The target is a DUF7344 domain-containing protein from Halorussus, possibly a single domain of it. Its site is a largely helical surface with a hydrophobic patch flanked by charged residues, and the binder is a 117-residue nanobody.

Target sequence: MSDDDFPEDKGELRGVVENDSSIVDRSPSVTADLNTVFSLLSNEHCRYLLYYLVTKEGEVAEIDDAVKGVSKYKAAGEETDKQVNREKVRIELHHSLLPKLRDAEVIDYDQRHGTIRFTGDSALVEWVDHAQHEEVE

Starting nanobody: QVQLQESGGGLVQAGGSLRLSCAASGSIFRGSLIGWYRQAPGKQRELVAVIASGLTQYADSVKGRFTISRDNAKNTVYLQMDSLRPEDTAVYYCNAIRLRAGSEHYWGQGTQVTVSS

The predicted pose of the binder on its target:
């Protein structure tokens, strides 16, 4: 996985909301930055975590449930009966996936309570939904 | 085997236009996010525009000047570049990200765009 190949996010996507519906993202969120979005989507396990989090529709998710959700997507992608090790998934969330999503400002993570909230904008949600439809559905 | 092939680069005066083409294999075209990157001398490669079957998105530096589009019958993605500026001078690369296990990336060879003042 070569997510470190993407440049710094100097080309932030700004201000233009492409939808005309009631979903208005006036947040200074950098999730609309093109490089950040596609760095996340190029990473298989980041995609799985995002697929899970978007299904929560902005509700708080427990980290233990996120581990189960990511593990479910990993199991579906495997062609063998290789077991998914949930403890390896938990370690990956804590050391790689959650820091990456937090740095991209697409989640709020409460370590004290073990909870996550997806905070990505509507543009990111549209791209995640598209990717999920192509990959899983 | 060639998975992605760019064409359409060249020399153009500032304010001019060029259209780049990226021909993809059918299996790459259908199952991927396809985009254009560019790299100017001494600079890092940057993502310019991306298209999927119903979505497009652009870097701020090109928004309103560049248009990405696709022709499904030809398995081809286009980048229409209007109002070109000298700072658009770069090698432009087509890229495809396969949406499946393994996180596969495919890159074209690049096509040079030079914008003279």
């Amino acid at each position: 996985m070569s997510d470190d190949d993407f440049p710094e996010d100097k080309g932030e996507l700004r201000g233009v909301v492409e939808n005309d519906s009631s979903i208005v993202d006036r947040s200074p969120s950098v999730t609309a930055d093109l490089n950040t979005v596609f760095s996340l989507l190029s990473n298989e396990h980041c995609r799985y975590l995002l697929y899970y989090l978007v299904t929560k529709e902005g509700e708080v998710a427990e980290i233990d449930d996120a581990v189960k959700g990511v593990s479910k997507y990993k199991a579906a992608g495997e062609e063998t009966d290789k077991q998914v090790n949930r403890e390896k998934v938990r370690i990956e969330l804590h050391h790689s996936l959650l820091p990456k999503l937090r740095d991209a400002e697409v989640i709020d993570y409460d370590q004290r309570h073990g909870t996550i909230r997806f905070t990505g904008d509507s543009a990111l949600v549209e791209w995640v939904d598209h990717a999920q439809h192509e990959e899983v559905e | 085997q060639v998975q992605l092939q760019e064409s359409g680069g060249g020399l153009v005066q500032a304010g001019g236009s060029l259209r780049l083409s990226c021909a993809a294999s059918g299996s790459i075209f259908r199952g991927s996010l396809i985009g254009w990157y560019r790299q100017a001398p001494g600079k890092q490669r940057e993502l310019v525009a991306v298209i999927a079957s119903g979505l497009t998105q652009y870097a701020d530096s090109v928004k309103g000047r560049f248009t990405i589009s696709r022709d499904n019958a030809k398995n081809t993605v286009y980048l229409q570049m209007d109002s070109l500026r000298p700072e658009d001078t770069a090698v432009y690369y087509c890229n495809a990200i396969r949406l499946r296990a393994g996180s596969e990336h495919y890159w074209g060879q690049g096509t040079q765009v030079t914008v003279s003042s």

All structures are computed, and every binding outcome is a prediction drawn from them rather than a measurement. Numbering runs sequentially along each chain and follows no antibody scheme.

In the starting model, binder Leu33, Leu47 and Val50 cover the patch formed by target Leu34, Phe38, Leu41 and Trp127. CDR2 lies along target Glu126, Trp127 and His130, while CDR3 reaches Ser42, Glu44, Arg47, Ala131 and Glu134. This design is the first lead.

## Mutant 1: L55P and A101E

The L55P/A101E mutant is predicted to be a weaker binder than the current lead. In CDR2, Leu55 rests against target Glu126, Trp127 and His130, whereas proline reaches only Trp127. In CDR3, Glu101 loses alanine's faint contacts in an acidic region of the target. Either lost packing or charge repulsion could be responsible.

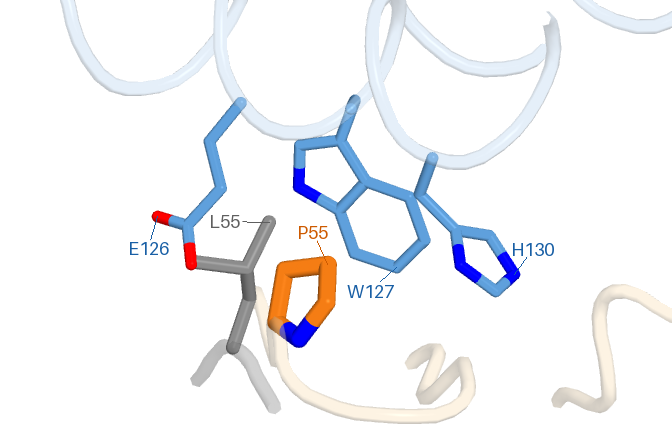
L55P beside target Glu126, Trp127 and His130, with the old side chain gray, the new one orange and target residues blue. Here and below, any dashes link polar atoms that lie close in one sampled model; the discussion ignores those that don't recur across predictions.

## Mutant 2: R30K and G31N

For R30K with G31N, predicted binding is essentially unchanged. In CDR1, Lys30 grazes target Glu134 and Asn31 hydrogen-bonds to its backbone, but binder Ser103 loses a bond to the backbone of target Ser42. The gain and loss may cancel, and neither change is kept.

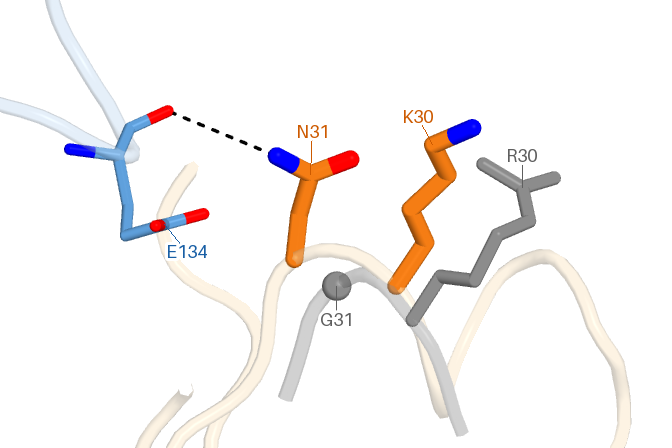
G31N and R30K with target Glu134.

## Mutant 3: G31R, A59S and L99K

Together, G31R, A59S and L99K severely compromise predicted affinity, and no reliable complex emerges. Binder Gly31 and Ala59 make only marginal contacts in the lead, but Leu99 sits against target Arg47, Ala131 and Glu134. Placing lysine beside that arginine is a plausible cause, although it is not tested separately.

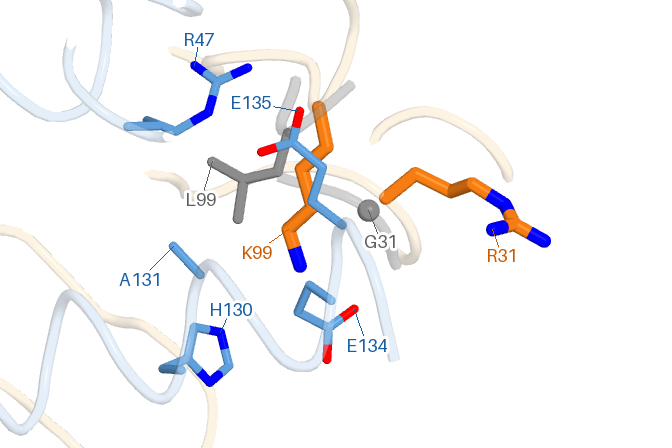
L99K and G31R laid onto the earlier design's pose, with target Arg47, His130, Ala131, Glu134 and Glu135.

## Mutant 4: L33I and S103Y

On this prediction, L33I with S103Y would make binding weaker. Ile33 in CDR1 retains target Phe38 and Trp127 but loses Leu41. Tyr103 in CDR3 trades serine's hydrogen bonds to the target backbone at Ser42 and Glu44 for packing against Leu41, Ser42 and Arg47. The binder shifts and sheds other contacts, suggesting a poorer fit.

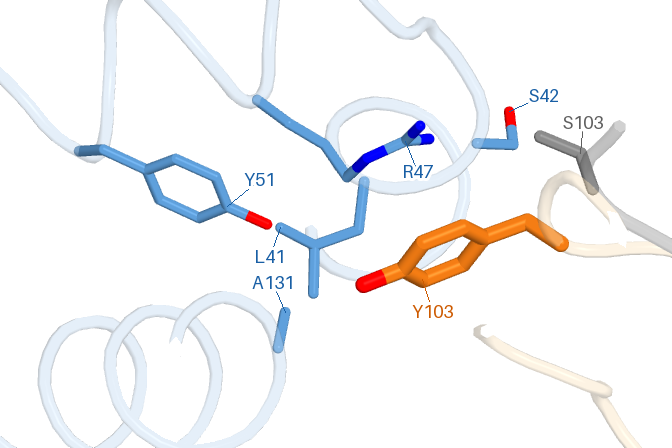
S103Y with target Leu41, Ser42, Arg47, Tyr51 and Ala131, the old binder laid onto the new pose.

## Mutant 5: I51R

I51R greatly weakens predicted binding, leaving no dependable placement on the target. Binder Ile51 only brushes target Trp127, so lost contact explains little. This position usually faces a nanobody's core, where a charge could disturb CDR2.

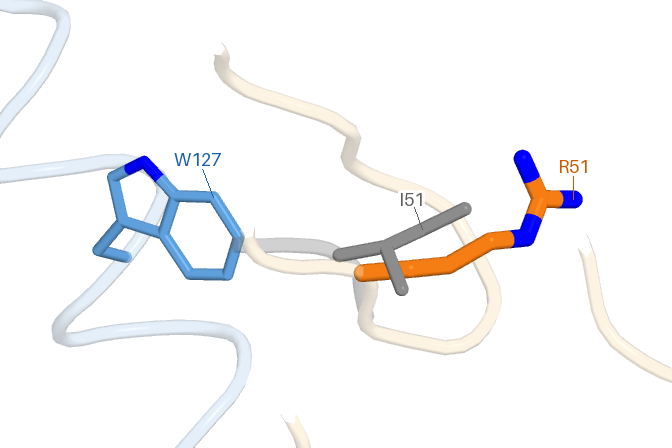
I51R with target Trp127.

## Mutant 6: G102S

The G102S mutant is modelled as a weaker binder than the current lead. Binder Gly102 forms a backbone hydrogen bond to target Glu44, which serine merely skims. Glycine probably permits a CDR3 turn that a side chain hinders.

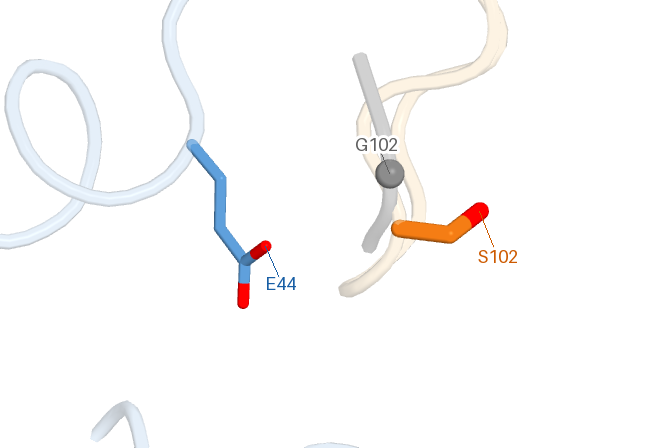
G102S with target Glu44.

## Mutant 7: S53R

With S53R, computed binding is weakened. Ser53 in CDR2 lightly touches target His130, and arginine adds only a glancing contact with Glu134, without a steady salt bridge. Binder Ser103 even gains a hydrogen bond to target Arg47, so the contacts do not explain the decline.

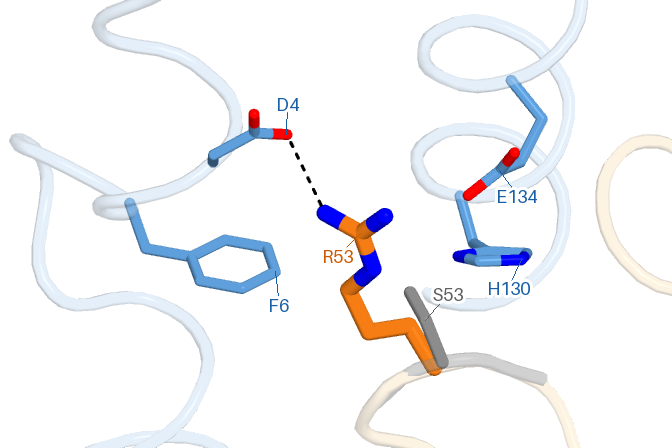
S53R with target Asp4, Phe6, His130 and Glu134, the old binder laid onto the new pose.

## Mutant 8: T56M

Introduced into CDR2, T56M roughly conserves predicted affinity. Both side chains only skim target Trp127, so the extra hydrophobic length apparently goes unused. Binder Leu47 gains contact with target Asn35, but the current lead stands.

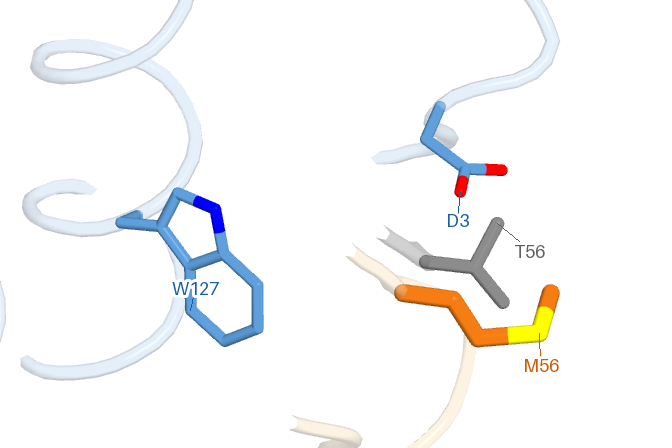
T56M with target Asp3 and Trp127.

## Mutant 9: R100Y and G102S

R100Y with G102S is expected to make binding much weaker, and the model finds no convincing arrangement. In the lead, these CDR3 positions form backbone hydrogen bonds to target Arg47 and Glu44, respectively. G102S alone costs less, which suggests that Tyr100 adds to the damage.

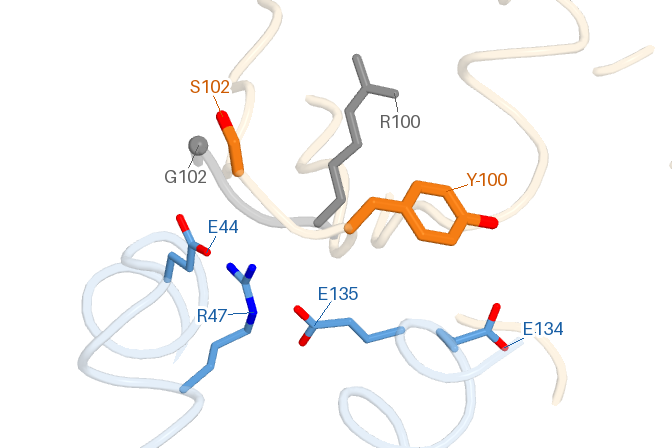
R100Y and G102S with target Glu44, Arg47, Glu134 and Glu135.

## Mutant 10: L55I and Y58W

L55I with Y58W weakens predicted binding. Binder Ile55 keeps leucine's partners, target Glu126, Trp127 and His130, while Trp58 makes only slight contact with target Leu13 and Leu34. The pose moves and binder Leu33 loses target Trp127, but neither change can be singled out.

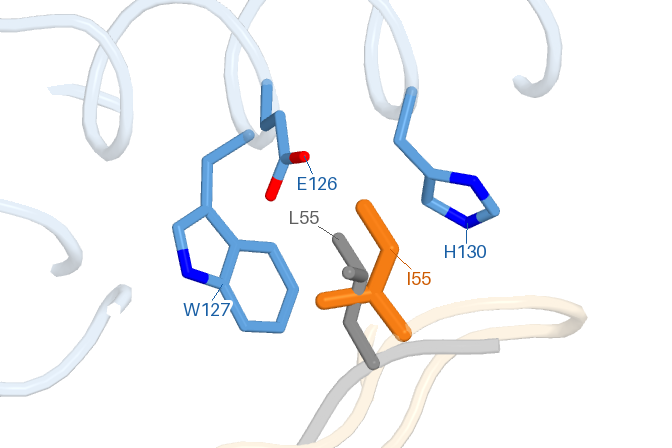
L55I with target Glu126, Trp127 and His130.

## Mutant 11: G54T and H105Q

The G54T/H105Q mutant is predicted to be a stronger binder and becomes the current lead. Binder position 54 has no lasting target contact before or after. In CDR3, Gln105 settles against target Ser42, which histidine only grazed, while the pose shifts and binder Ser103 loses its bond to that serine's backbone. The flexible glutamine may fit better, though Thr54 could contribute by shaping CDR2.

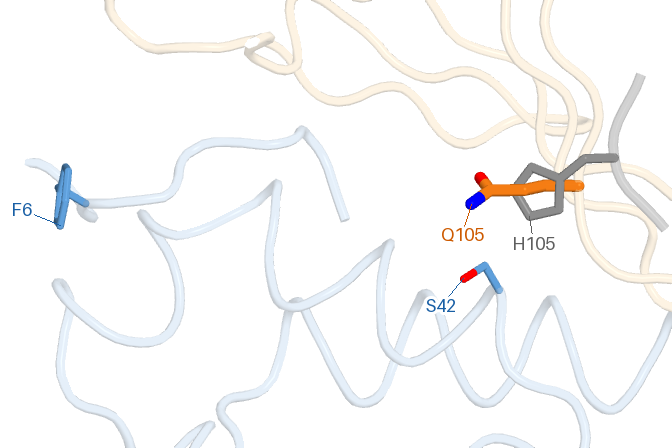
H105Q with target Phe6 and Ser42.

## Mutant 12: A52L

With A52L, computed binding improves, and the change is carried forward. Leu52 in CDR2 keeps alanine's contacts with target Trp127 and His130 and extends to Ala131, probably filling spare space along that helix. As the binder shifts, its Tyr37 meets target Phe38 and its Val50 meets target Leu34. The gain comes despite lost hydrogen bonds from binder Leu47 and Gln57 to target Asn35 and Trp127, respectively.

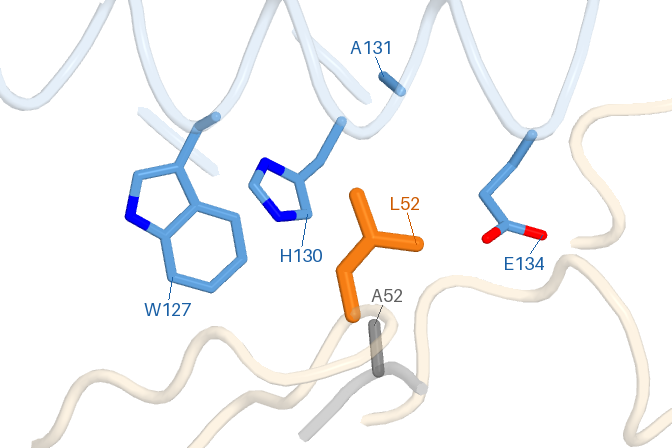
A52L with target Trp127, His130, Ala131 and Glu134.

## Mutant 13: F29L and A101Q

F29L and A101Q give a predicted affinity close to that of the current lead. Neither binder position holds a steady contact before or after, which likely explains the tolerance. Binder Leu33 gains target Ser42, but the changes are not retained.

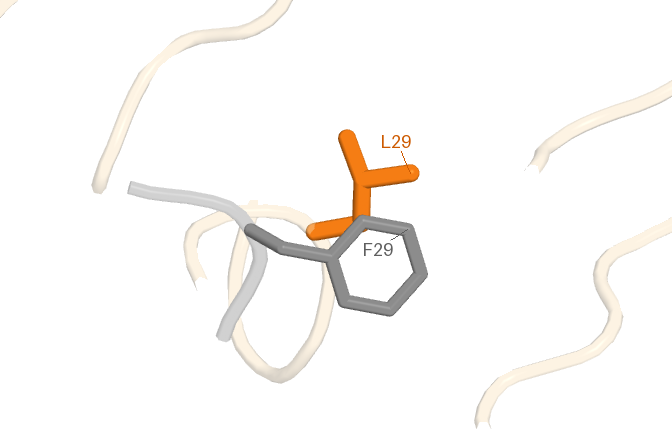
F29L, with no target residue close enough to be drawn.

## Mutant 14: L33R

On this prediction, L33R would make binding far weaker, with no credible docking geometry. Binder Leu33 lies against target Phe38 and Leu41. Arginine would presumably bury a charge in this hydrophobic patch.

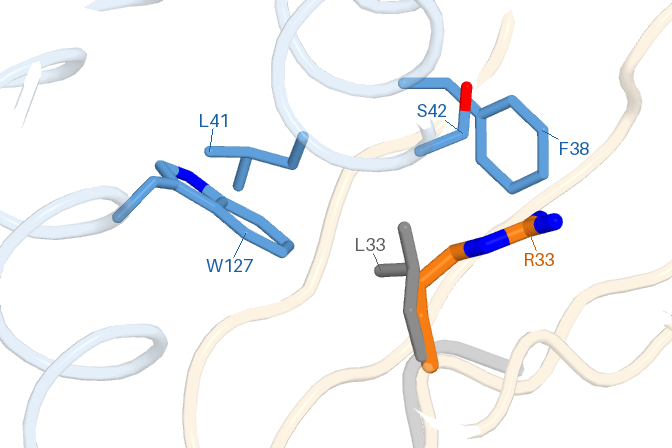
L33R laid onto the earlier design's pose, with target Phe38, Leu41, Ser42 and Trp127.

## Mutant 15: I34V, Q57M and R100G

I34V, Q57M and R100G together strengthen predicted binding, and all enter the current lead. Met57 in CDR2 gives up glutamine's hydrogen bond to the backbone of target Ala32, keeps Leu34 and Trp127, and adds Asp33 and Val37, a mostly nonpolar setting that suits methionine. Gly100 in CDR3 replaces arginine's bond to the target Glu134 backbone with its own backbone bonds to Arg47 and Glu135.

Binder Val34 only brushes target Phe38, and in the shifted pose binder Ser53 rests against target His130 and Glu134. The share due to each change is unresolved.

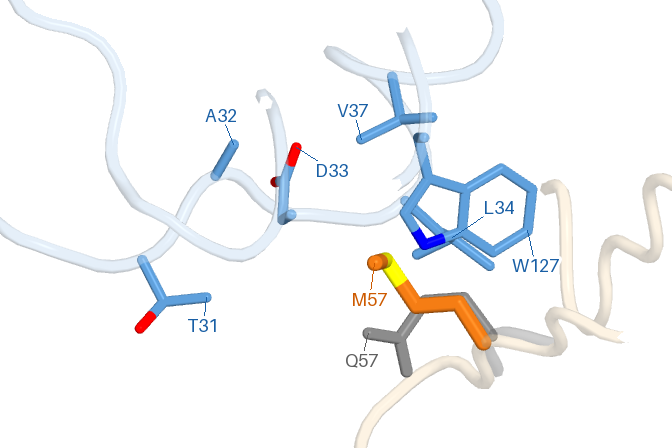
Q57M with target Thr31, Ala32, Asp33, Leu34, Val37 and Trp127.

## Mutant 16: M57Y, G100R and A101K

The M57Y/G100R/A101K mutant is predicted to be a weaker binder than the current lead. Binder Tyr57 keeps all of methionine's partners, but Arg100 loses glycine's backbone bonds to target Arg47 and Glu135. Lys101 makes only faint contacts despite nearby target glutamates. The lost bonds are a plausible cause, though a poorer fit of tyrosine cannot be excluded.

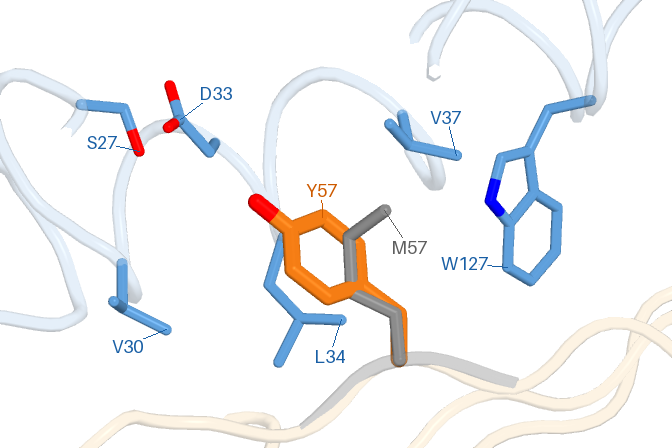
M57Y with target Ser27, Val30, Asp33, Leu34, Val37 and Trp127, the old binder laid onto the new pose.

## Best design and target preferences

The best design is mutant 15, which carries I34V, A52L, G54T, Q57M, R100G and H105Q. It is predicted to bind far better than the starting nanobody, with a confidently modelled interface.

Final sequence: QVQLQESGGGLVQAGGSLRLSCAASGSIFRGSLVGWYRQAPGKQRELVAVILSTLTMYADSVKGRFTISRDNAKNTVYLQMDSLRPEDTAVYYCNAIRLGAGSEQYWGQGTQVTVSS

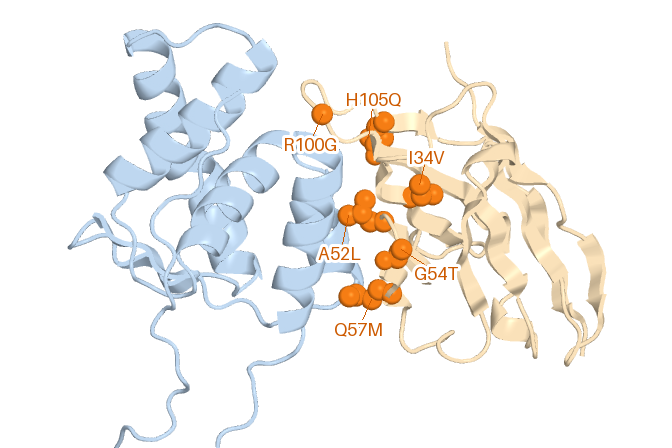
The whole final complex, with the target pale blue, the binder pale orange and side chains that differ from the start as orange spheres.

The predictions favor hydrophobic coverage of target Leu34, Val37, Phe38, Leu41 and Trp127, supplied by binder Leu33, Tyr37, Leu47, Val50 and Met57. Along the target helix bearing Trp127, His130 and Ala131, they favor leucines at binder positions 52, 55 and 99, with Leu52 the only gain traced to a single change.

At target Glu44, Arg47 and Glu135, the models favor hydrogen bonds from a CDR3 with small residues: Gly100, Gly102 and Ser103. Of these, only Gly102 is tested alone. The predictions argue against serine at binder position 102 and arginine at 33, 51 or 53, and added positive charge brings no evident benefit despite the target's acidic residues.